Biochemist: The nanobody covers a helical stretch and an adjoining strand of an ABM domain-containing protein from Rhodobacterales.

The target is: MTQQVAETVTFTLNAGVTPEQFITLSQASEGFVRSNPGFVFRRLSCGSDGSWTDTVIWKDMQTALEVADSFGKQDFAPALMAAIAPDSVSIRHETILWTLAPN

The starting binder is: QVQLVETGGGLVQPGGSLRLSCTASGFTSGYSSWYWVRQAPGKGLEWLSGISYDGNDASYARSVKGRFTISRDNAKNTLYLQMNSLQPDDTAVYFCVKLSSPDPSDRMGFYWGQGTQVTVSS

Predicted structure:
């Protein structure tokens, strides 16, 4: 039985990039993420301090790592990565041990 | 202690060629992709090319496709960029960038070299 993995990416944006611009850039990745059969869930959020968090749930660790390897090579990636402050990115992969969702 | 070191930059005439190398040390992750990124004077970063962990899949920005070739030699922990048909607007600092973990923790990030200068001028 494989355990799901939470991928948490934290970052800040380069000066002059608005939240609305960044959301549009991120949404260009929807087809790539949605089409992966291991995709479970995704959310994008921003704190009041300007720190952004992109969370994705994958079916297993292998899927998460393979997607991370291929994400930067997609047509949408150069513009997306150019919007992010280059030394600000941290990516964590954590095994999900328990979840609660509404029935 | 992770380190990325670029070599092979220099001065070249228009139409010339250069081969950049980037040697990695201190990384322990099994999955890692590598990228070449450049910054021309007074401009932002331009992500030029990326290559998968096994070297089998590569991508290129439109500005360099057909002229530049990315490759990696995992036995030597080295990334290469073959640059042909160089033009003055290819003048930039070229950075090697690796998406990887420095240790066996599950935390990944983009790690940058110090850069190597490429100048294309007659």
């Amino acid at each position: 039985m494989t355990q799901q993995v939470a991928e948490t990416v934290t970052f800040t944006l380069n000066a002059g990039v608005t939240p609305e611009q960044f959301i549009t850039l991120s949404q260009a990745s929807e087809g790539f993420v949605r089409s992966n059969p291991g995709f479970v869930f995704r959310r994008l959020s921003c704190g009041s301090d300007g720190s952004w968090t992109d969370t994705v749930i994958w079916k297993d660790m292998q899927t998460a790592l393979e997607v991370a390897d291929s994400f930067g090579k997609q047509d949408f990636a150069p513009a997306l990565m150019a919007a992010i402050a280059p030394d600000s990115v941290s990516i964590r992969h954590e095994t999900i041990l328990w979840t609660l969702a509404p029935n | 202690q992770v380190q990325l070191v670029e070599t092979g930059g220099g001065l070249v005439q228009p139409g010339g060629s250069l081969r950049l190398s980037c040697t990695a040390s201190g990384f322990t992750s099994g999955y890692s992709s590598w990228y070449w990124v450049r910054q021309a004077p007074g401009k932002g970063l331009e992500w030029l090319s990326g290559i998968s962990y096994d070297g089998n899949d590569a991508s290129y920005a439109r500005s360099v496709k057909g002229r530049f070739t990315i490759s990696r030699d995992n036995a030597k922990n080295t990334l290469y960029l073959q640059m042909n048909s160089l033009q003055p607007d290819d003048t930039a600092v070229y950075f090697c960038v690796k998406l990887s973990s420095p240790d066996p923790s599950d935390r990944m990030g983009f790690y940058w070299g110090q850069g190597t200068q490429v100048t294309v001028s007659s």

Structural biologist: Every structure and outcome here is computed, and none is confirmed by experiment. Numbering runs sequentially along each chain, not by an antibody scheme, and residues are the binder's unless assigned to the target.

Biochemist: Do Y31V, S32H and S59E make the binder less effective?

Structural biologist: Yes, it is predicted to be less effective. In CDR1, Y31 rests on target L65 and S32 grazes target D69, while S59 in CDR2 meets target K73. The variant cannot be placed reliably, so the cause is unclear.

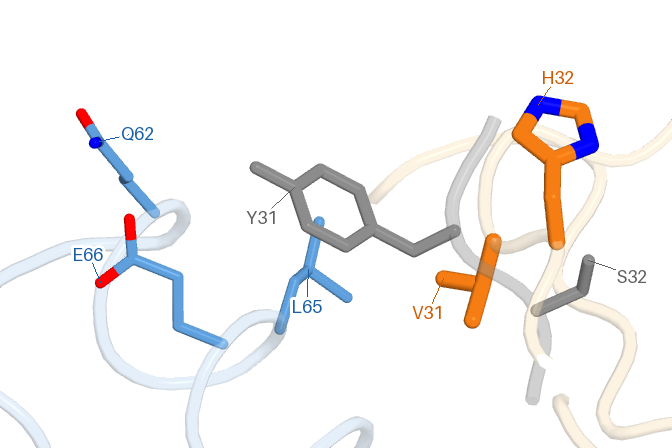
Y31V and S32H by target Q62, L65 and E66, with old side chains gray, new ones orange and target residues blue. The close-ups each come from a single predicted structure, whose polar contacts are dashed; the discussion ignores those that don't recur across predictions.

Biochemist: Do S33Y and R107M leave binding better or worse?

Structural biologist: Far worse, as modelled, with no dependable pose. Replacing R107 in CDR3 removes a positive charge beside target R92, which seems helpful, but tyrosine may not fit where S33 skims target A68 and D69.

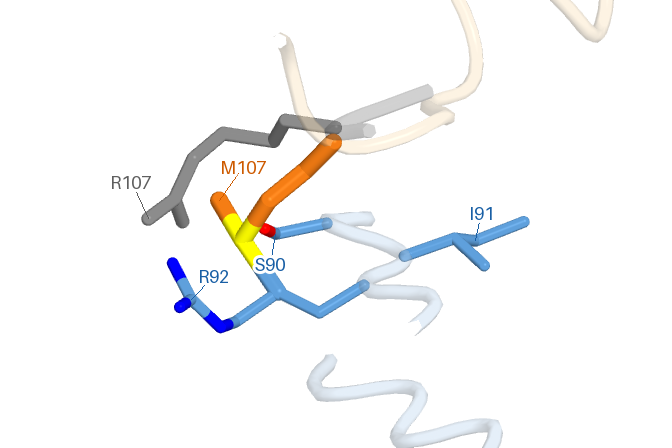
R107M by target S90, I91 and R92.

Biochemist: Is the Y35F, D57E variant stronger or weaker?

Structural biologist: Weaker, by prediction. Y35 lies against target G72, and D57 brushes target K73. The swaps only remove a hydroxyl and lengthen an acid, and an uncertain pose leaves the loss unexplained.

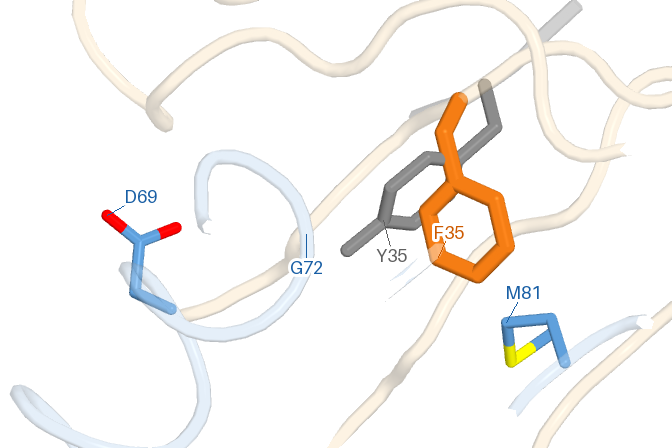
Y35F by target D69, G72 and M81.

Biochemist: Do Y31R and R107Y weaken binding?

Structural biologist: Yes, predicted binding falls sharply, and the new contacts are uncertain. Tyrosine removes the like charge near target R92, but arginine may be a poor substitute for a ring against hydrophobic target L65.

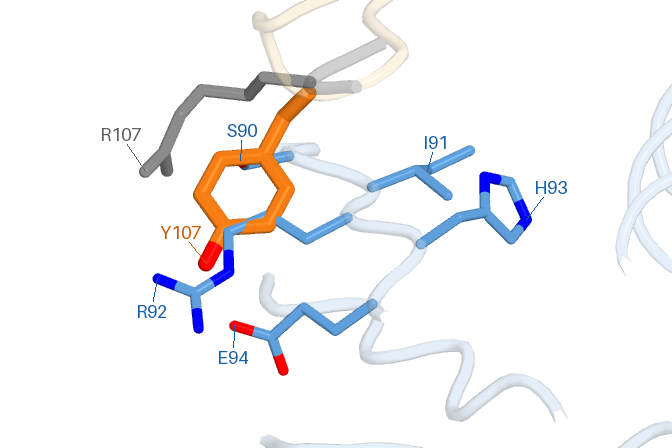
R107Y, laid onto the earlier pose, by target S90 through E94.

Biochemist: Better or worse with G30S, S33A and S52G?

Structural biologist: Neither; predicted binding is about equal, so the starting design stays. Position 30 still has no steady contact, A33 leans on target D69, and position 52 still grazes target D69 and K73. Added contacts elsewhere, including a hydrogen bond from S59 to the target's G72 backbone, bring no net benefit.

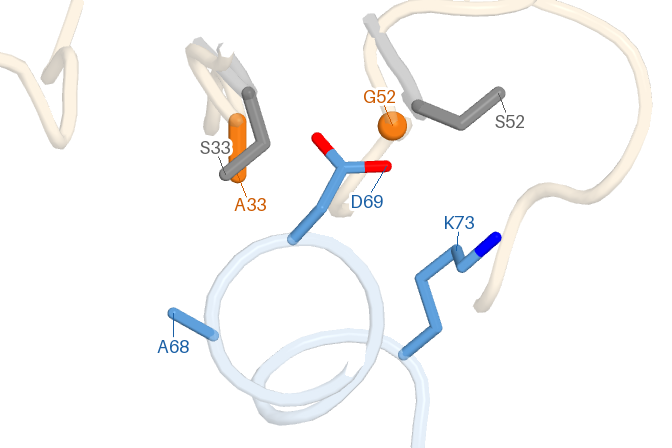
S33A and S52G by target A68, D69 and K73.

Biochemist: Does S52G with D106G give a stronger or weaker binder?

Structural biologist: A stronger one, by prediction, and it becomes the best design so far. G52 keeps its light contacts, and G106 brushes target I91, whereas aspartate had no steady partner. The S59 bond reappears, L99 meets target I91, and D54 forms a salt bridge with target K73. The glycines may let the loops settle closer.

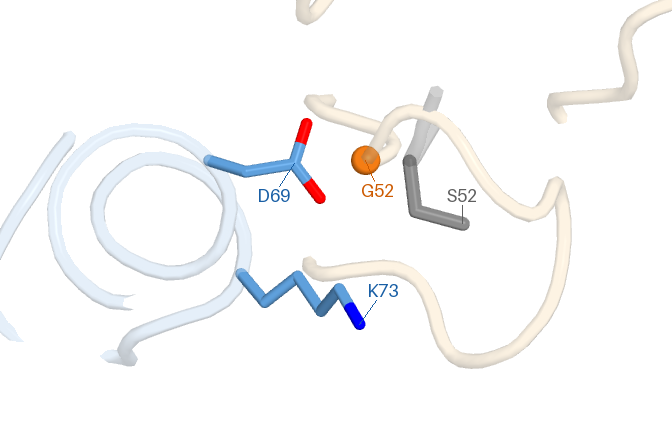
S52G by target D69 and K73.

Biochemist: Do A58G and S101G make that design less effective?

Structural biologist: No, far more effective in the model, and both carry forward. G58 only skims target K73, and G101 has no steady contact, so the effect looks indirect, perhaps through backbone freedom. L99 leaves target I91, but S59 gains target Q74, P102 gains target L65, and G106 hydrogen-bonds with target H93, backbone to backbone.

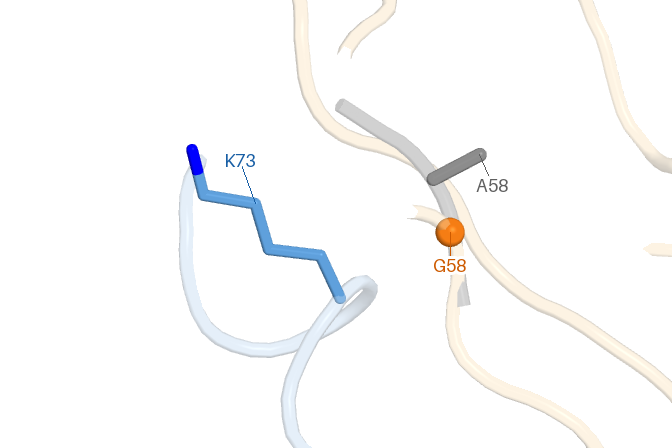
A58G by target K73.

Biochemist: Do D57L and G58Y improve or worsen binding?

Structural biologist: They are predicted to worsen it greatly. Both old residues lightly touch target K73, and the variant has no trustworthy placement. Losing either an acid near that lysine or glycine's flexibility could be responsible.

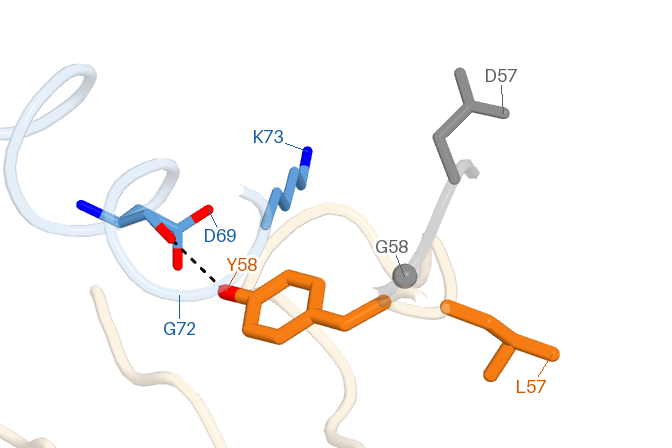
G58Y and D57L by target D69, G72 and K73.

Biochemist: Stronger or weaker with G106A and F110I?

Structural biologist: Much weaker, as computed. A106 loses the backbone bond to target H93. F110 spans target M81 and V89, whereas the smaller isoleucine reaches only the valine. Either loss could matter.

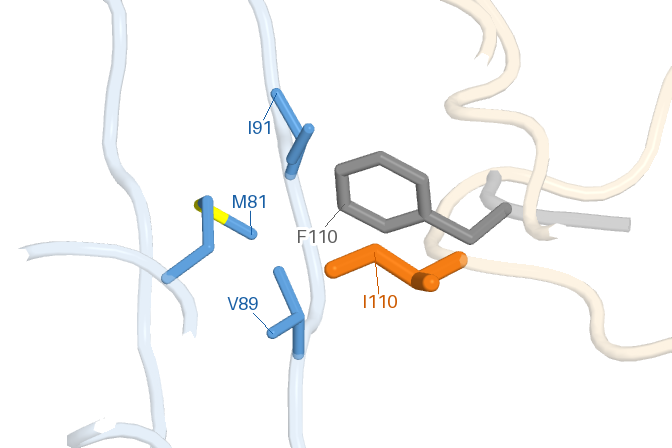
F110I by target M81, V89 and I91.

Biochemist: Do Y31V and Y35V impair binding?

Structural biologist: Yes, severely, the prediction says. V31 keeps target L65 and D69 while trading target E66 for A68, but V35 no longer reaches target G72. S59 also loses its bond there. A broad ring probably covers that glycine better than valine can.

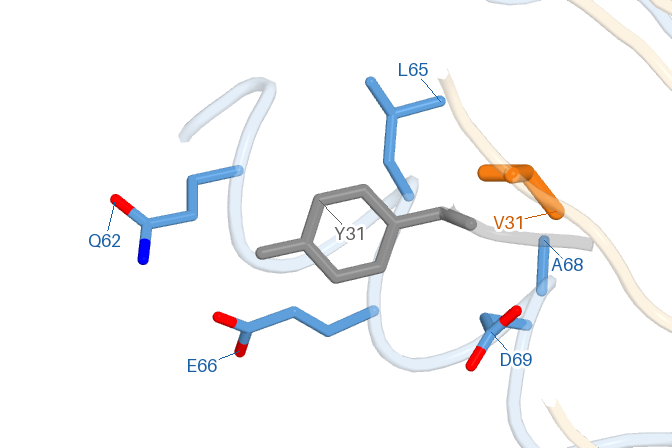
Y31V by target L65, E66, A68 and D69.

Biochemist: Is binding better or worse with S33F and M108F?

Structural biologist: Far worse by prediction, with no reliable pose. S33 hydrogen-bonds to the target backbone at A68, D69 and G72, which phenylalanine's side chain cannot do. Flexible M108 nestles against target A68, I91 and H93, where a rigid ring may fit badly.

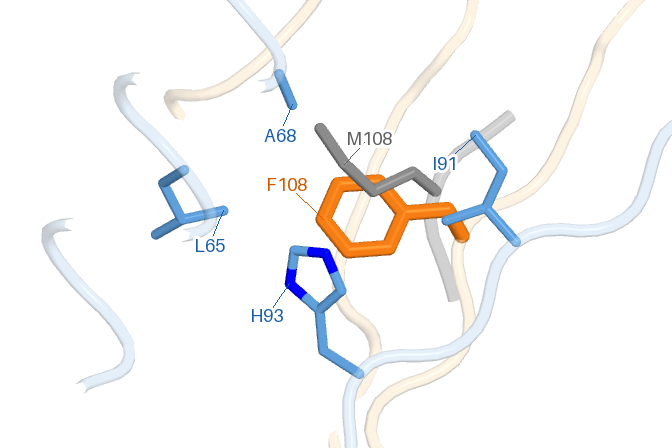
M108F by target A68, I91 and H93.

Biochemist: Which describes Y53S, S105L and R107Y together, stronger or weaker?

Structural biologist: Stronger in the model, making this the best design so far. S53 keeps a backbone hydrogen bond to target D69 and adds one through its hydroxyl. L105 bonds through its backbone to target R92, which serine only grazed. Y107 still lies against that arginine, without the charge repulsion. Any of these could help; this step does not separate them.

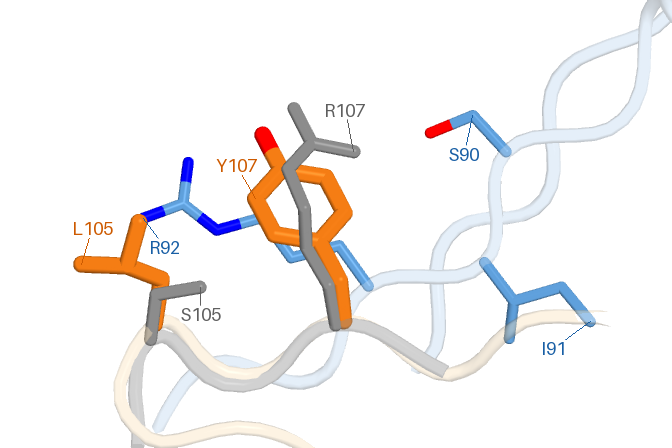
R107Y and S105L by target S90, I91 and R92.

Biochemist: Do G50I and P102D make this design less effective?

Structural biologist: Yes, far less, as predicted. I50 presses on target G72, which glycine only brushed, and D102 loses proline's contact with target L65. The binder shifts, and Y35 comes off target G72. Added bulk, or charge near a leucine, may displace it.

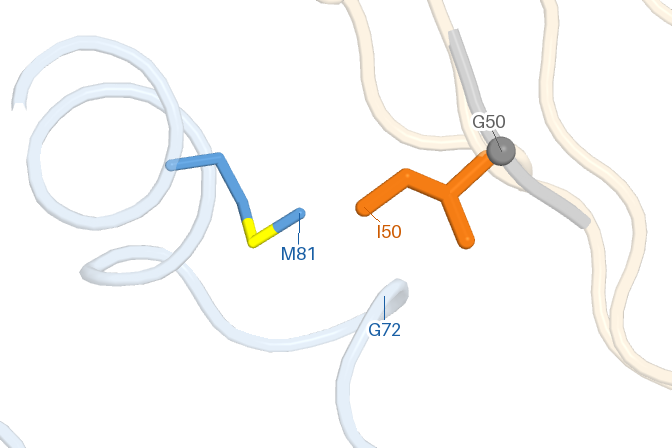
G50I by target G72 and M81, with the old binder laid onto the new pose.

Biochemist: Do L99P and M108F help or hurt?

Structural biologist: They hurt predicted binding badly and leave the pose uncertain. L99 only skims target A68 and I91, but proline could distort CDR3, whose M108 backbone pairs with target I91. M108F again accompanies a large loss, though never alone.

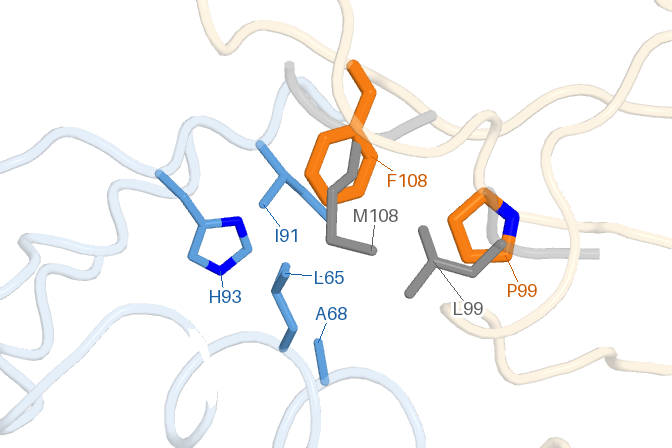
M108F and L99P by target A68, I91 and H93.

Biochemist: Is the G106N, Y107N variant stronger or weaker?

Structural biologist: Far weaker, as modelled. The swapped residues hardly explain it: N106 keeps the bond to target H93, and N107 even adds one to target R92. The cost may lie elsewhere, as L105 loses its bond to target R92 and S33 its bond to target A68.

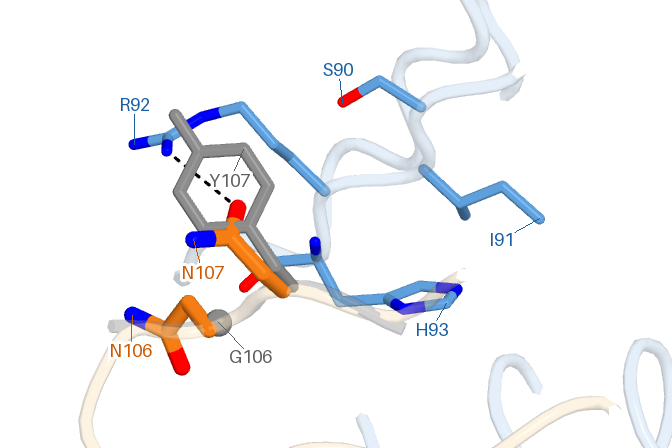
Y107N and G106N by target S90 through H93.

Biochemist: Do Y35H, P102G and L105R reduce binding?

Structural biologist: Yes, the computed drop is large. H35 scarcely reaches target G72, G102 loses target L65, and R105 loses the backbone bond to target R92. Smaller side chains plausibly cover less surface, and the two arginines may repel.

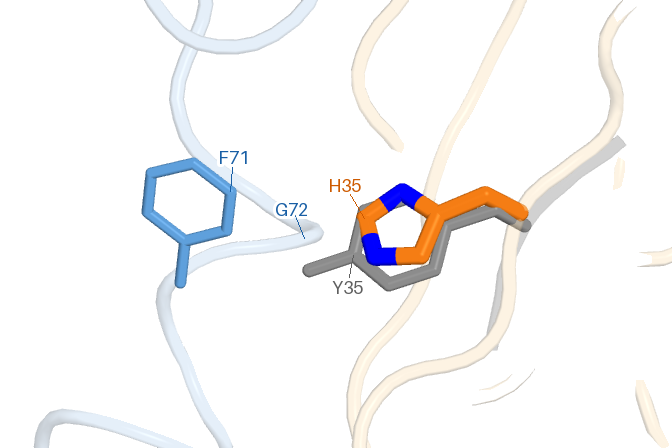
Y35H by target F71 and G72.

Biochemist: Better or worse with S33V and S59K?

Structural biologist: Far worse, by prediction. V33 touches target D69 but lacks the hydroxyl that bonded to the target backbone. K59 gains a backbone bond with target K73 and contact with target D75, yet gives up target G72 and P78. Small hydroxyls seem better suited to this helix end.

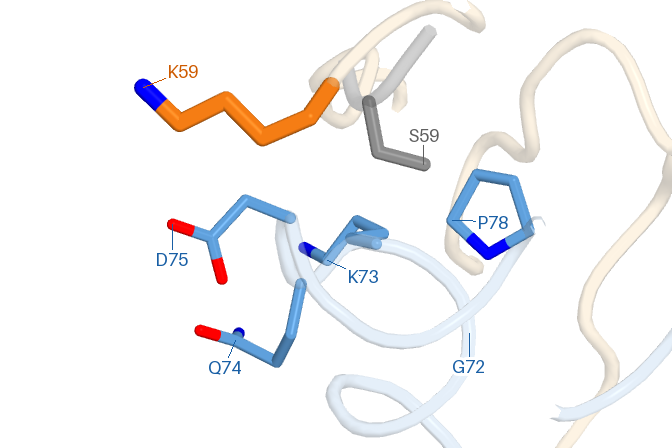
S59K by target G72 through D75 and P78.

Biochemist: Do Y31I and D54Y make a stronger or weaker binder?

Structural biologist: A weaker one, in the model. I31 trades target E66 for A68, and Y54 forfeits the salt bridge to target K73. S32 and S33 also lose hydrogen bonds to the target helix, so either swap may contribute.

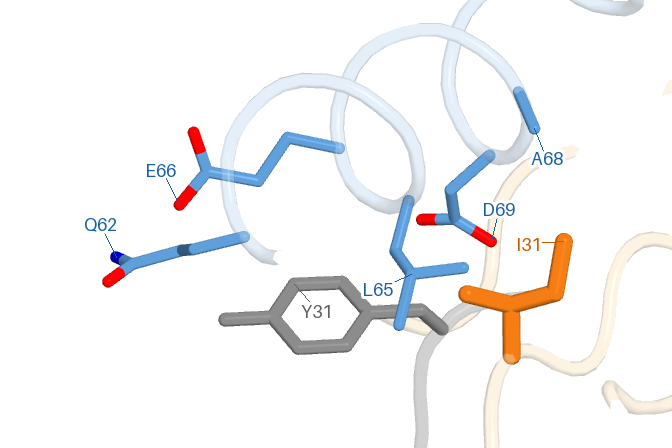
Y31I by target L65, E66, A68 and D69.

Biochemist: Which design is best overall?

Structural biologist: The one carrying S52G, Y53S, A58G, S101G, S105L, D106G and R107Y, predicted to bind far better than the start, with a confidently modelled interface.

Its sequence is: QVQLVETGGGLVQPGGSLRLSCTASGFTSGYSSWYWVRQAPGKGLEWLSGIGSDGNDGSYARSVKGRFTISRDNAKNTLYLQMNSLQPDDTAVYFCVKLSGPDPLGYMGFYWGQGTQVTVSS

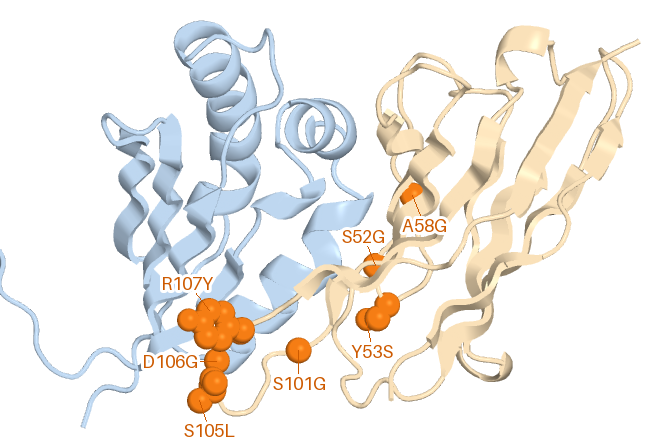
The whole final complex, target pale blue and binder pale orange, with side chains that differ from the start as orange spheres.

Biochemist: What does this target want from a binder?

Structural biologist: The swaps come in groups, so individual preferences are inferred. Along the target's L65 to K73 stretch, the predictions favor tyrosines at 31 and 35, proline at 102, hydrogen-bonding serines at 33, 53 and 59, and an acid at 54 facing target K73.

Along the target strand, they favor backbone bonds from L105, G106 and M108, with uncharged Y107 against target R92. Hydrophobic F110 and framework L45 and W47 together cover target M81, P86 and V89. Glycines at 52, 58 and 101 may help the loops fit.

They argue against bulk at 33, 50, 58 or 106, phenylalanine at 108, and losing the rings at 31, 35, 102 or 110.